Biochemist: The target is a DUF3806 domain-containing protein from Streptosporangiaceae.

Target sequence: MIRINIEETTMGAKAQQDPPPSDAETAAHMRDLAELFVEHSRADGYSFDWDPAFIHHLDNYCTEFVAAKPSPEVTHSVILSAGAYLGEMIVRTCGWRWVYCTNEKAAAVESPDGVRGYPHNKVAKRIHEGTTHDLEAFFKYAATGEAPRGSAARVTKPSWWRRLRSRS

Starting minibinder: MRPERFAERWPERILSRISKKEDLEARRRFFALMIDGLENLLDSAEDEEERRALLAFLDEFYRAYMEVVRELRRRR

Computed backbone of the complex, before any changes:
Amino acid sequence: MIRINIEETTMGAKAQQDPPPSDAETAAHMRDLAELFVEHSRADGYSFDWDPAFIHHLDNYCTEFVAAKPSPEVTHSVILSAGAYLGEMIVRTCGWRWVYCTNEKAAAVESPDGVRGYPHNKVAKRIHEGTTHDLEAFFKYAATGEAPRGSAARVTKPSWWRRLRSRS
Amino acid sequence: MRPERFAERWPERILSRISKKEDLEARRRFFALMIDGLENLLDSAEDEEERRALLAFLDEFYRAYMEVVRELRRRR
Repeated sequence: MIRINIEETTMGAKAQQDPPPSDAETAAHMRDLAELFVEHSRADGYSFDWDPAFIHHLDNYCTEFVAAKPSPEVTHSVILSAGAYLGEMIVRTCGWRWVYCTNEKAAAVESPDGVRGYPHNKVAKRIHEGTTHDLEAFFKYAATGEAPRGSAARVTKPSWWRRLRSRS
Repeated sequence: MRPERFAERWPERILSRISKKEDLEARRRFFALMIDGLENLLDSAEDEEERRALLAFLDEFYRAYMEVVRELRRRR
């Protein structure tokens, strides 16, 4: 942990006493990040929306993003914002809710039955480990409770419209 | 050329969005949540270059967090 060492200063004590966000505030923050992703992914050549059909485009986005060899700082920013979008879609479409998990120090989405998903971690794995971590499959599991059929082992190609932009 | 399409803009987009929140307590907790997220990514990062970039990004968010904390003290 690179946050302030508790034993060193009064500032460390104050940071330790800072209350965690409530579930409602976590939801508002994650919605804000999800809206940011929708607004600004257009600069990357994508138009996202709140229709569940757009989840397929998130896997394509991640494939093209990785192929562009982004810096680590850009990568982590996309994980945070795209993870928020994935989680917010699960909230809006499947009736799950955002929660703050104190033990994990992380935002998660939780089903009415108490099943938790960690959309930021899922996007991170998709970006770092590849197509075996299919984001659409994760979303469909949240929507139906059924494990996805067929492997996400099929290799996805960069979007043809991304090639169009690379010619400019 | 392709990397510059995804380069620098996302970090600035996130910082700018959080900094627009007028409720200073909400802004502070938003920064804290982002710091938690970045720390989780750092815990799983094995590459030294990636770790160094995460630490720099964390430092930036922590400084922004502390500016909000100082302002809250002044308002007190």

All structures and binding outcomes here are computed, not measured.

The first variant changes the binder by I14V, R29Y, L38A and R73I. Ile14 touches target Leu36 and Ser77, Arg29 forms a salt bridge with target Glu25, Leu38 meets target Leu80, and Arg73 has no lasting partner. Is the effect on affinity positive, negative, or null?

Structural biologist: Negative, by prediction, so the parent stays. No reliable bound arrangement emerges. Trimming two hydrophobic side chains and removing a salt bridge could each contribute.

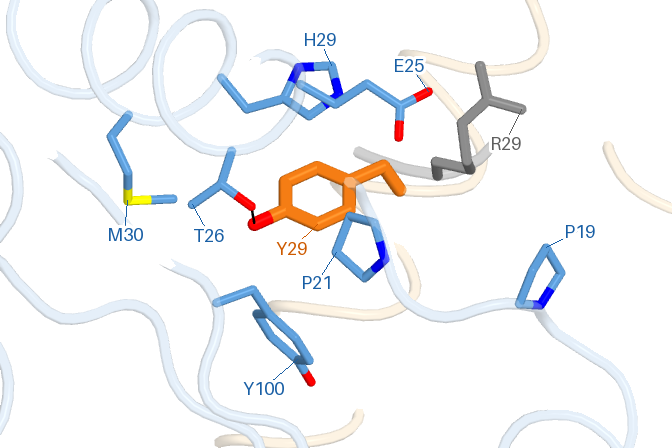
R29Y near target Glu25 and His29, with the old side chain gray, the new one orange and target residues blue. Only one of the repeated predictions is pictured each time, with dashes for its possible hydrogen bonds; the description keeps to bonds found in a majority of the models.

Biochemist: Binder Leu55 makes no consistent contact. What happens to binding with L55M?

Structural biologist: It is predicted to stay put. Methionine finds no partner either, and the parent remains.

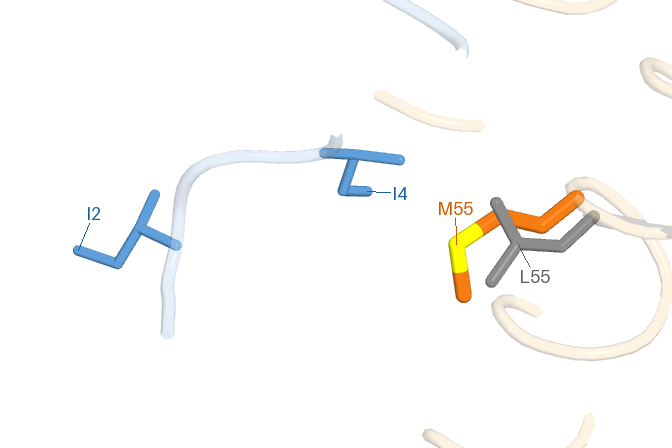
L55M near target Ile2 and Ile4.

Biochemist: F6Y and P11I replace a loop ring lying against target Asp44, Tyr61, Phe65 and Ala68, and a first-helix proline against target Glu73, Val74 and Ser77. Is binding unchanged?

Structural biologist: No, predicted binding goes down, and the pair is dropped. The binder's placement becomes uncertain, and either mutation could be responsible.

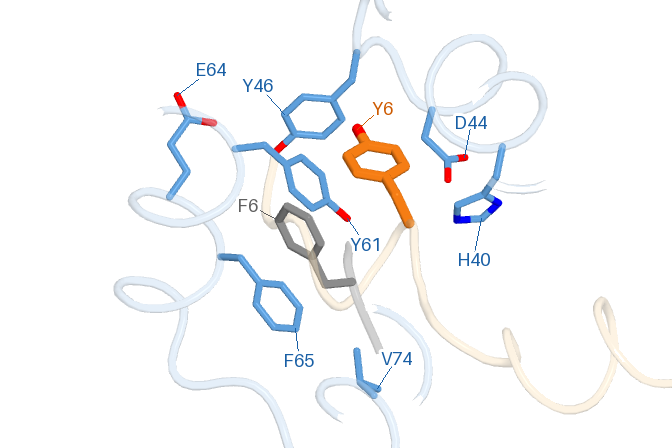
F6Y among target Asp44, Tyr61, Glu64 and Phe65.

Biochemist: Phe30, on the binder's second helix, rests on target His29, Asp32 and Leu33. Does the F30L variant hold on more tightly?

Structural biologist: Seemingly not; its modelled grip loosens, so Phe30 stays. There is no dependable structure to inspect, but this patch may need a broad aromatic face.

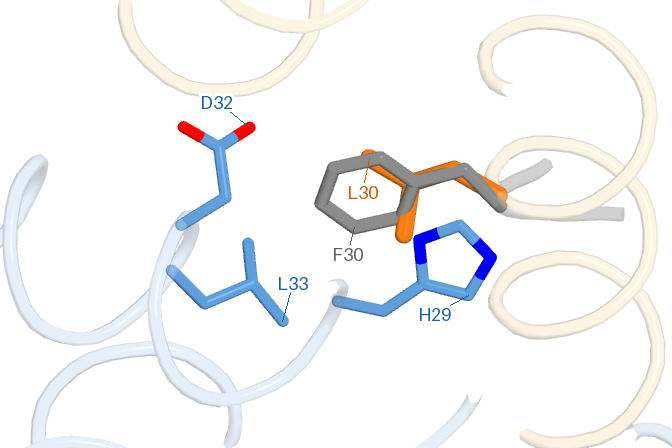
F30L beside target His29, Asp32 and Leu33.

Biochemist: Glu50, on the binder's third helix, grazes target His76 and His128. Is the effect of E50N positive, negative, or null?

Structural biologist: Null, as computed. Asparagine hydrogen-bonds to target His76, perhaps merely replacing a bond to water. The parent stands.

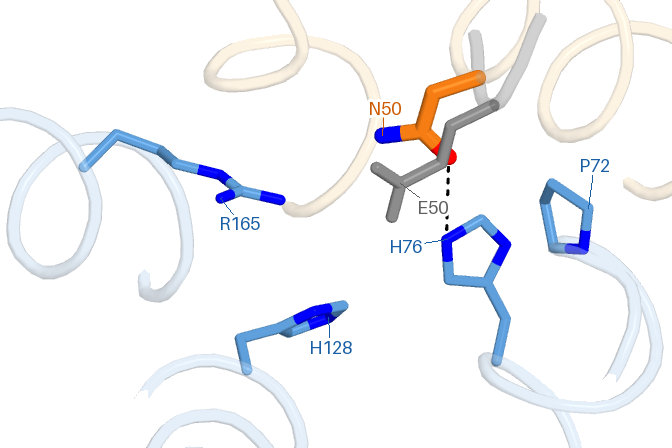
E50N near target His76 and His128.

Biochemist: R9G removes a binder loop side chain with no regular partner, and L38I alters the contact with target Leu80. What happens to binding?

Structural biologist: It is expected to stay put, and neither is kept. Binder Gly9 brushes target His40, while Ile38 only skims target Leu80. Binder Trp10 gains target Ser77 as Pro11 loses target Val74, so small changes may cancel.

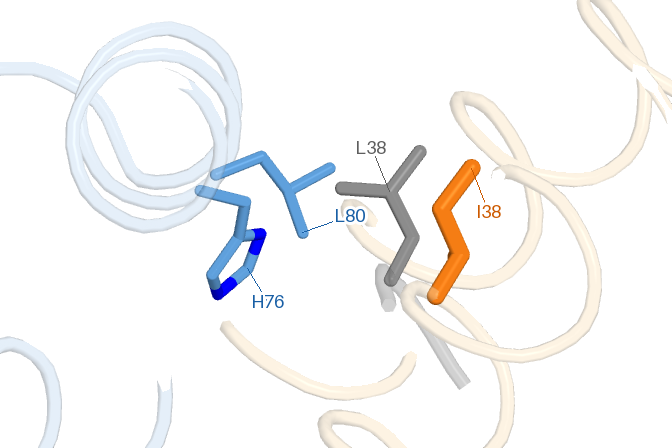
L38I beside target His76 and Leu80.

Biochemist: Binder Glu39, on the second helix, has no persistent contact. Does E39Q leave binding unchanged?

Structural biologist: Yes, in the prediction. Glutamine is equally unengaged, suggesting this charge matters little here. Glu39 stays.

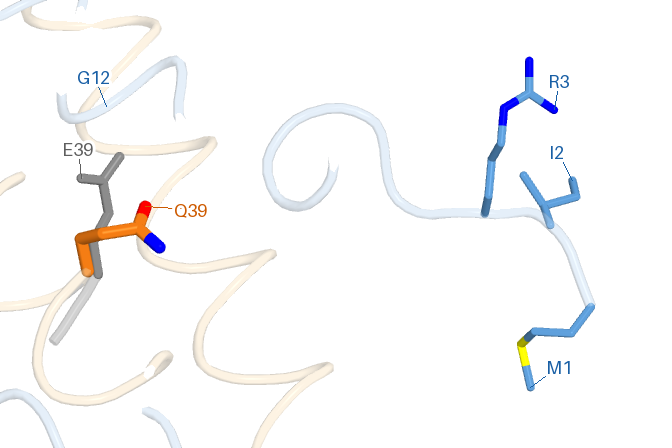
E39Q near target Arg3 and Gly12.

Biochemist: Next come F6Q, E50Q, A53I and L55I. Binder Phe6 lies against target Tyr61 and Phe65, Glu50 grazes the target histidines, Ala53 meets target Pro72, and Leu55 is free. Is the hold tighter?

Structural biologist: Seemingly not; the predicted grip loosens, and the set is discarded. No trustworthy pose emerges. Losing the ring at position 6 is a plausible cause, though not isolated.

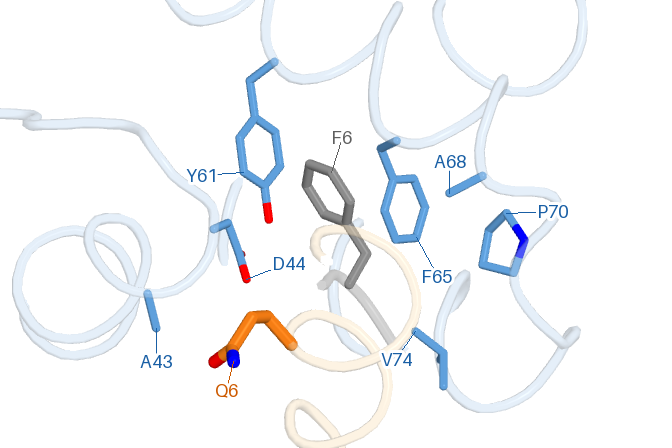
F6Q among target Asp44, Tyr61 and Phe65.

Biochemist: R2D and P3G alter the binder's opening loop, where Arg2 lacks a partner and Pro3 brushes target Ala68. Is the effect positive, negative, or null?

Structural biologist: Null, by prediction, so the parent continues. Neither new residue settles on the target; this tip probably contributes little.

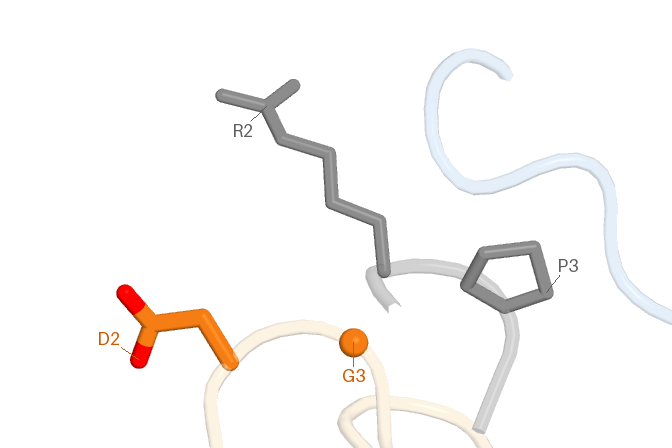
R2D and P3G, with the old binder overlaid on the new pose and no target residue close enough to draw.

Biochemist: Arg13, on the binder's first helix, lies along target Leu36 and His40. What happens with R13Y?

Structural biologist: Predicted binding goes up, making this the new parent. Tyrosine touches the same residues, but a rigid ring probably suits leucine and histidine better than a flexible, charged chain does.

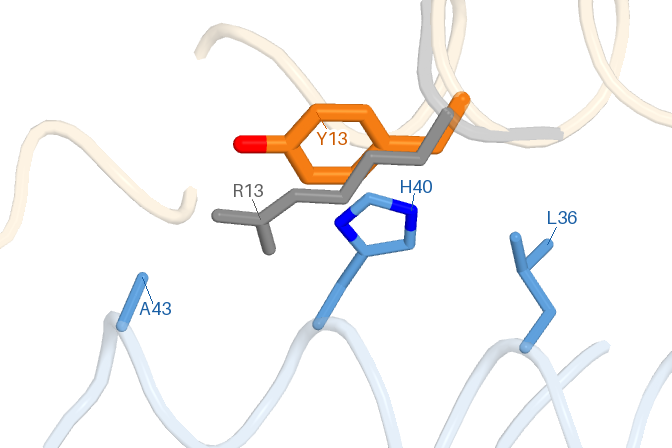
R13Y beside target Leu36 and His40.

Biochemist: F30V and Y62E replace binder rings that touch target His29, Asp32 and Leu33, and target Thr10, respectively. Is binding unchanged?

Structural biologist: No, computed binding goes down, and both rings stay. Valine reaches only His29, and glutamate loses Thr10. Either loss could matter, though F30L also suggests position 30 needs its ring.

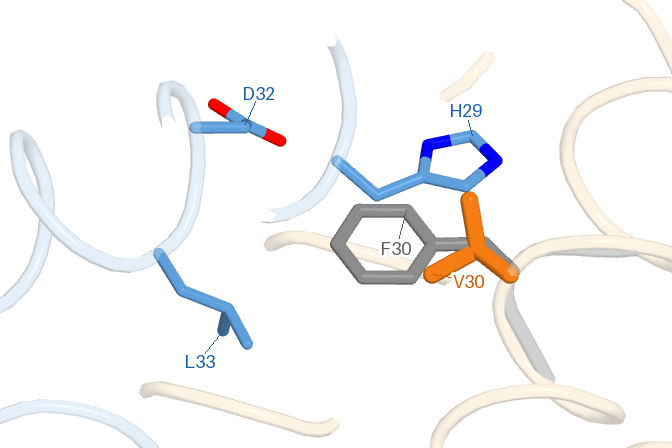
F30V beside target His29, Asp32 and Leu33.

Biochemist: In this parent, third-helix Phe57 only skims target Glu73 and Ser77. Does the F57L variant hold on more tightly?

Structural biologist: Seemingly yes, as modelled, and it becomes the parent. Leucine lightly touches those residues and target His76, while binder Ile14 gains target Leu33. A smaller side chain may let the helices seat better.

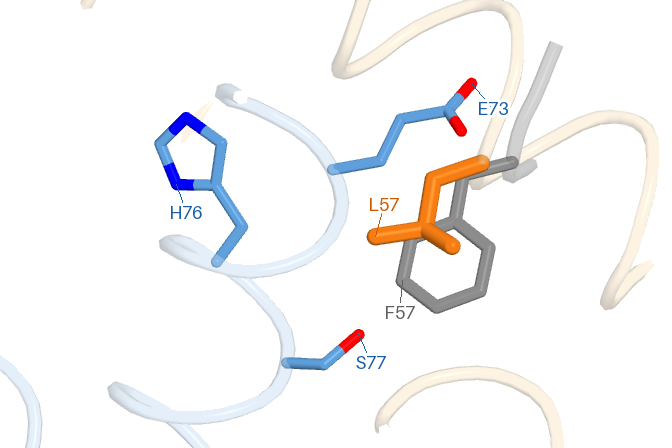
F57L near target Glu73, His76 and Ser77.

Biochemist: Now D36T with A53Y. Binder Asp36 forms a salt bridge with target Lys14, hydrogen-bonds to Tyr100 and touches Lys105; binder Ala53 meets target Pro72. Is the effect positive, negative, or null?

Structural biologist: Strongly negative in the prediction, so neither is kept. Threonine retains only Lys105, and tyrosine still meets Pro72. The binder shifts: its Ile14 gains target Leu80, but its Leu38, Leu41 and Glu50 lose target Leu80, Ile79 and His76. Lost polar anchoring, added bulk, or both may be responsible.

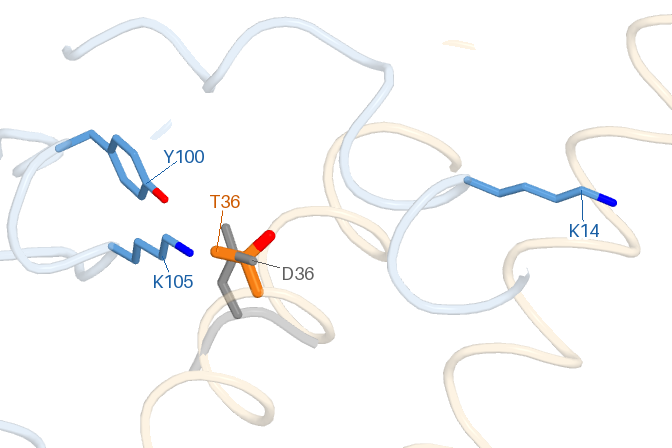
D36T among target Lys14, Tyr100 and Lys105.

Biochemist: With E8A and E50D, the binder gives up Glu8, which grazes target Val74, and Glu50, which here touches target His76 and hydrogen-bonds to His128. What happens to binding?

Structural biologist: It is predicted to go up, and both carry forward. Alanine still grazes Val74; aspartate keeps His76 but loses the His128 bond. Binder Phe6 gains a backbone hydrogen bond to target Asp44. These contacts don't clearly explain the gain.

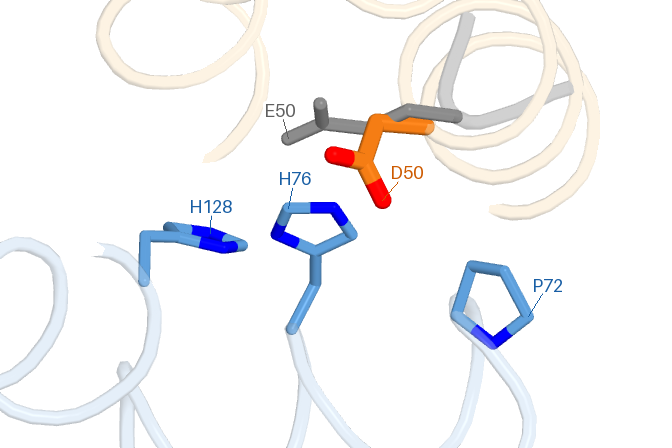
E50D near target Pro72, His76 and His128.

Biochemist: Consider F6Y, G37M, A53G and R70E. Binder Phe6 sits against target Asp44, Tyr61, Glu64, Phe65 and Ala68. Gly37 skims target Leu80 and Lys105, Ala53 meets target Pro72 and Glu73, and Arg70 is unengaged. Is binding unchanged?

Structural biologist: No, predicted binding goes up, and all are kept. Tyr6 retains its neighbours and hydrogen-bonds to target Glu64, though the backbone bond to Asp44 goes. Met37 reaches from the second helix to target Met30, Leu80 and His120. Gly53 makes lighter contact, and Glu70 remains free.

Elsewhere, binder Trp10 gains a hydrogen bond to target Asp44 and Arg17 a salt bridge to target Glu35, while binder Met34 and Asp50 lose target Leu80 and His76. Filling hydrophobic space and adding polar bonds may both help, but no mutation can be credited alone. Tyrosine's presence here suggests that P11I hurt the earlier pair, although the parent differed.

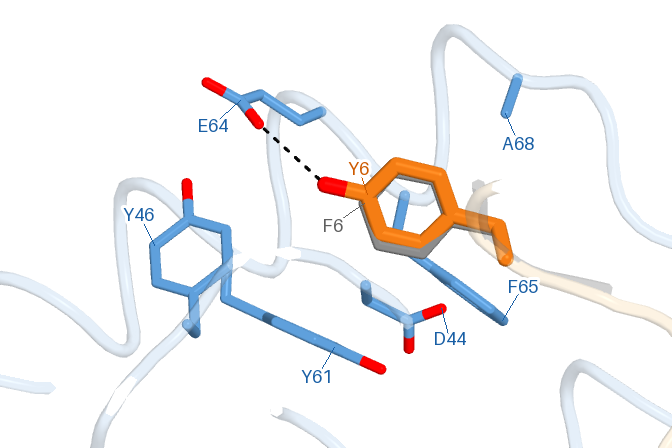
F6Y among target Asp44, Tyr61, Glu64 and Phe65.

Biochemist: Which design is best overall?

Structural biologist: That variant, predicted to bind far better than the start, with a confidently modelled interface. It carries F6Y, E8A, R13Y, G37M, E50D, A53G, F57L and R70E.

Final sequence: MRPERYAARWPEYILSRISKKEDLEARRRFFALMIDMLENLLDSAEDEEDRRGLLALLDEFYRAYMEVVEELRRRR

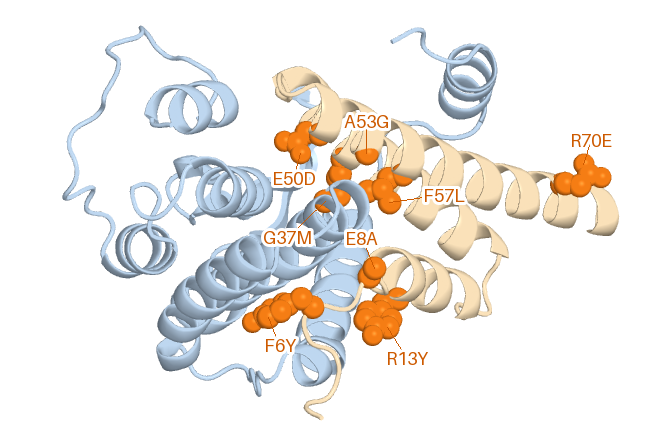
The final complex, with the target pale blue, the binder pale orange and side chains that differ from the start as orange spheres.

Biochemist: What does this target want from a binder?

Structural biologist: The predictions favor aromatic rings at binder position 13, against target Leu36 and His40, and position 30, against target His29 and Leu33, but the smaller leucine at 57. Single mutations support those choices. Less directly, they favor a ring at 6, tryptophan at 10, proline at 11, and hydrophobic side chains at 14, 37 and 38.

Around these, the favored design pairs charges: binder Arg17, Lys21, Arg28 and Arg29 face target acids, including Asp18, Glu25 and Asp32, while binder Asp36 engages target Lys14 and Tyr100.

The predictions argue against shrinking binder Phe30. From combined mutations only, they also caution against glutamine at 6, isoleucine at 11, losing Arg29 or Asp36, and adding bulk at 53. Mutating only residues with little target contact brings no predicted gain.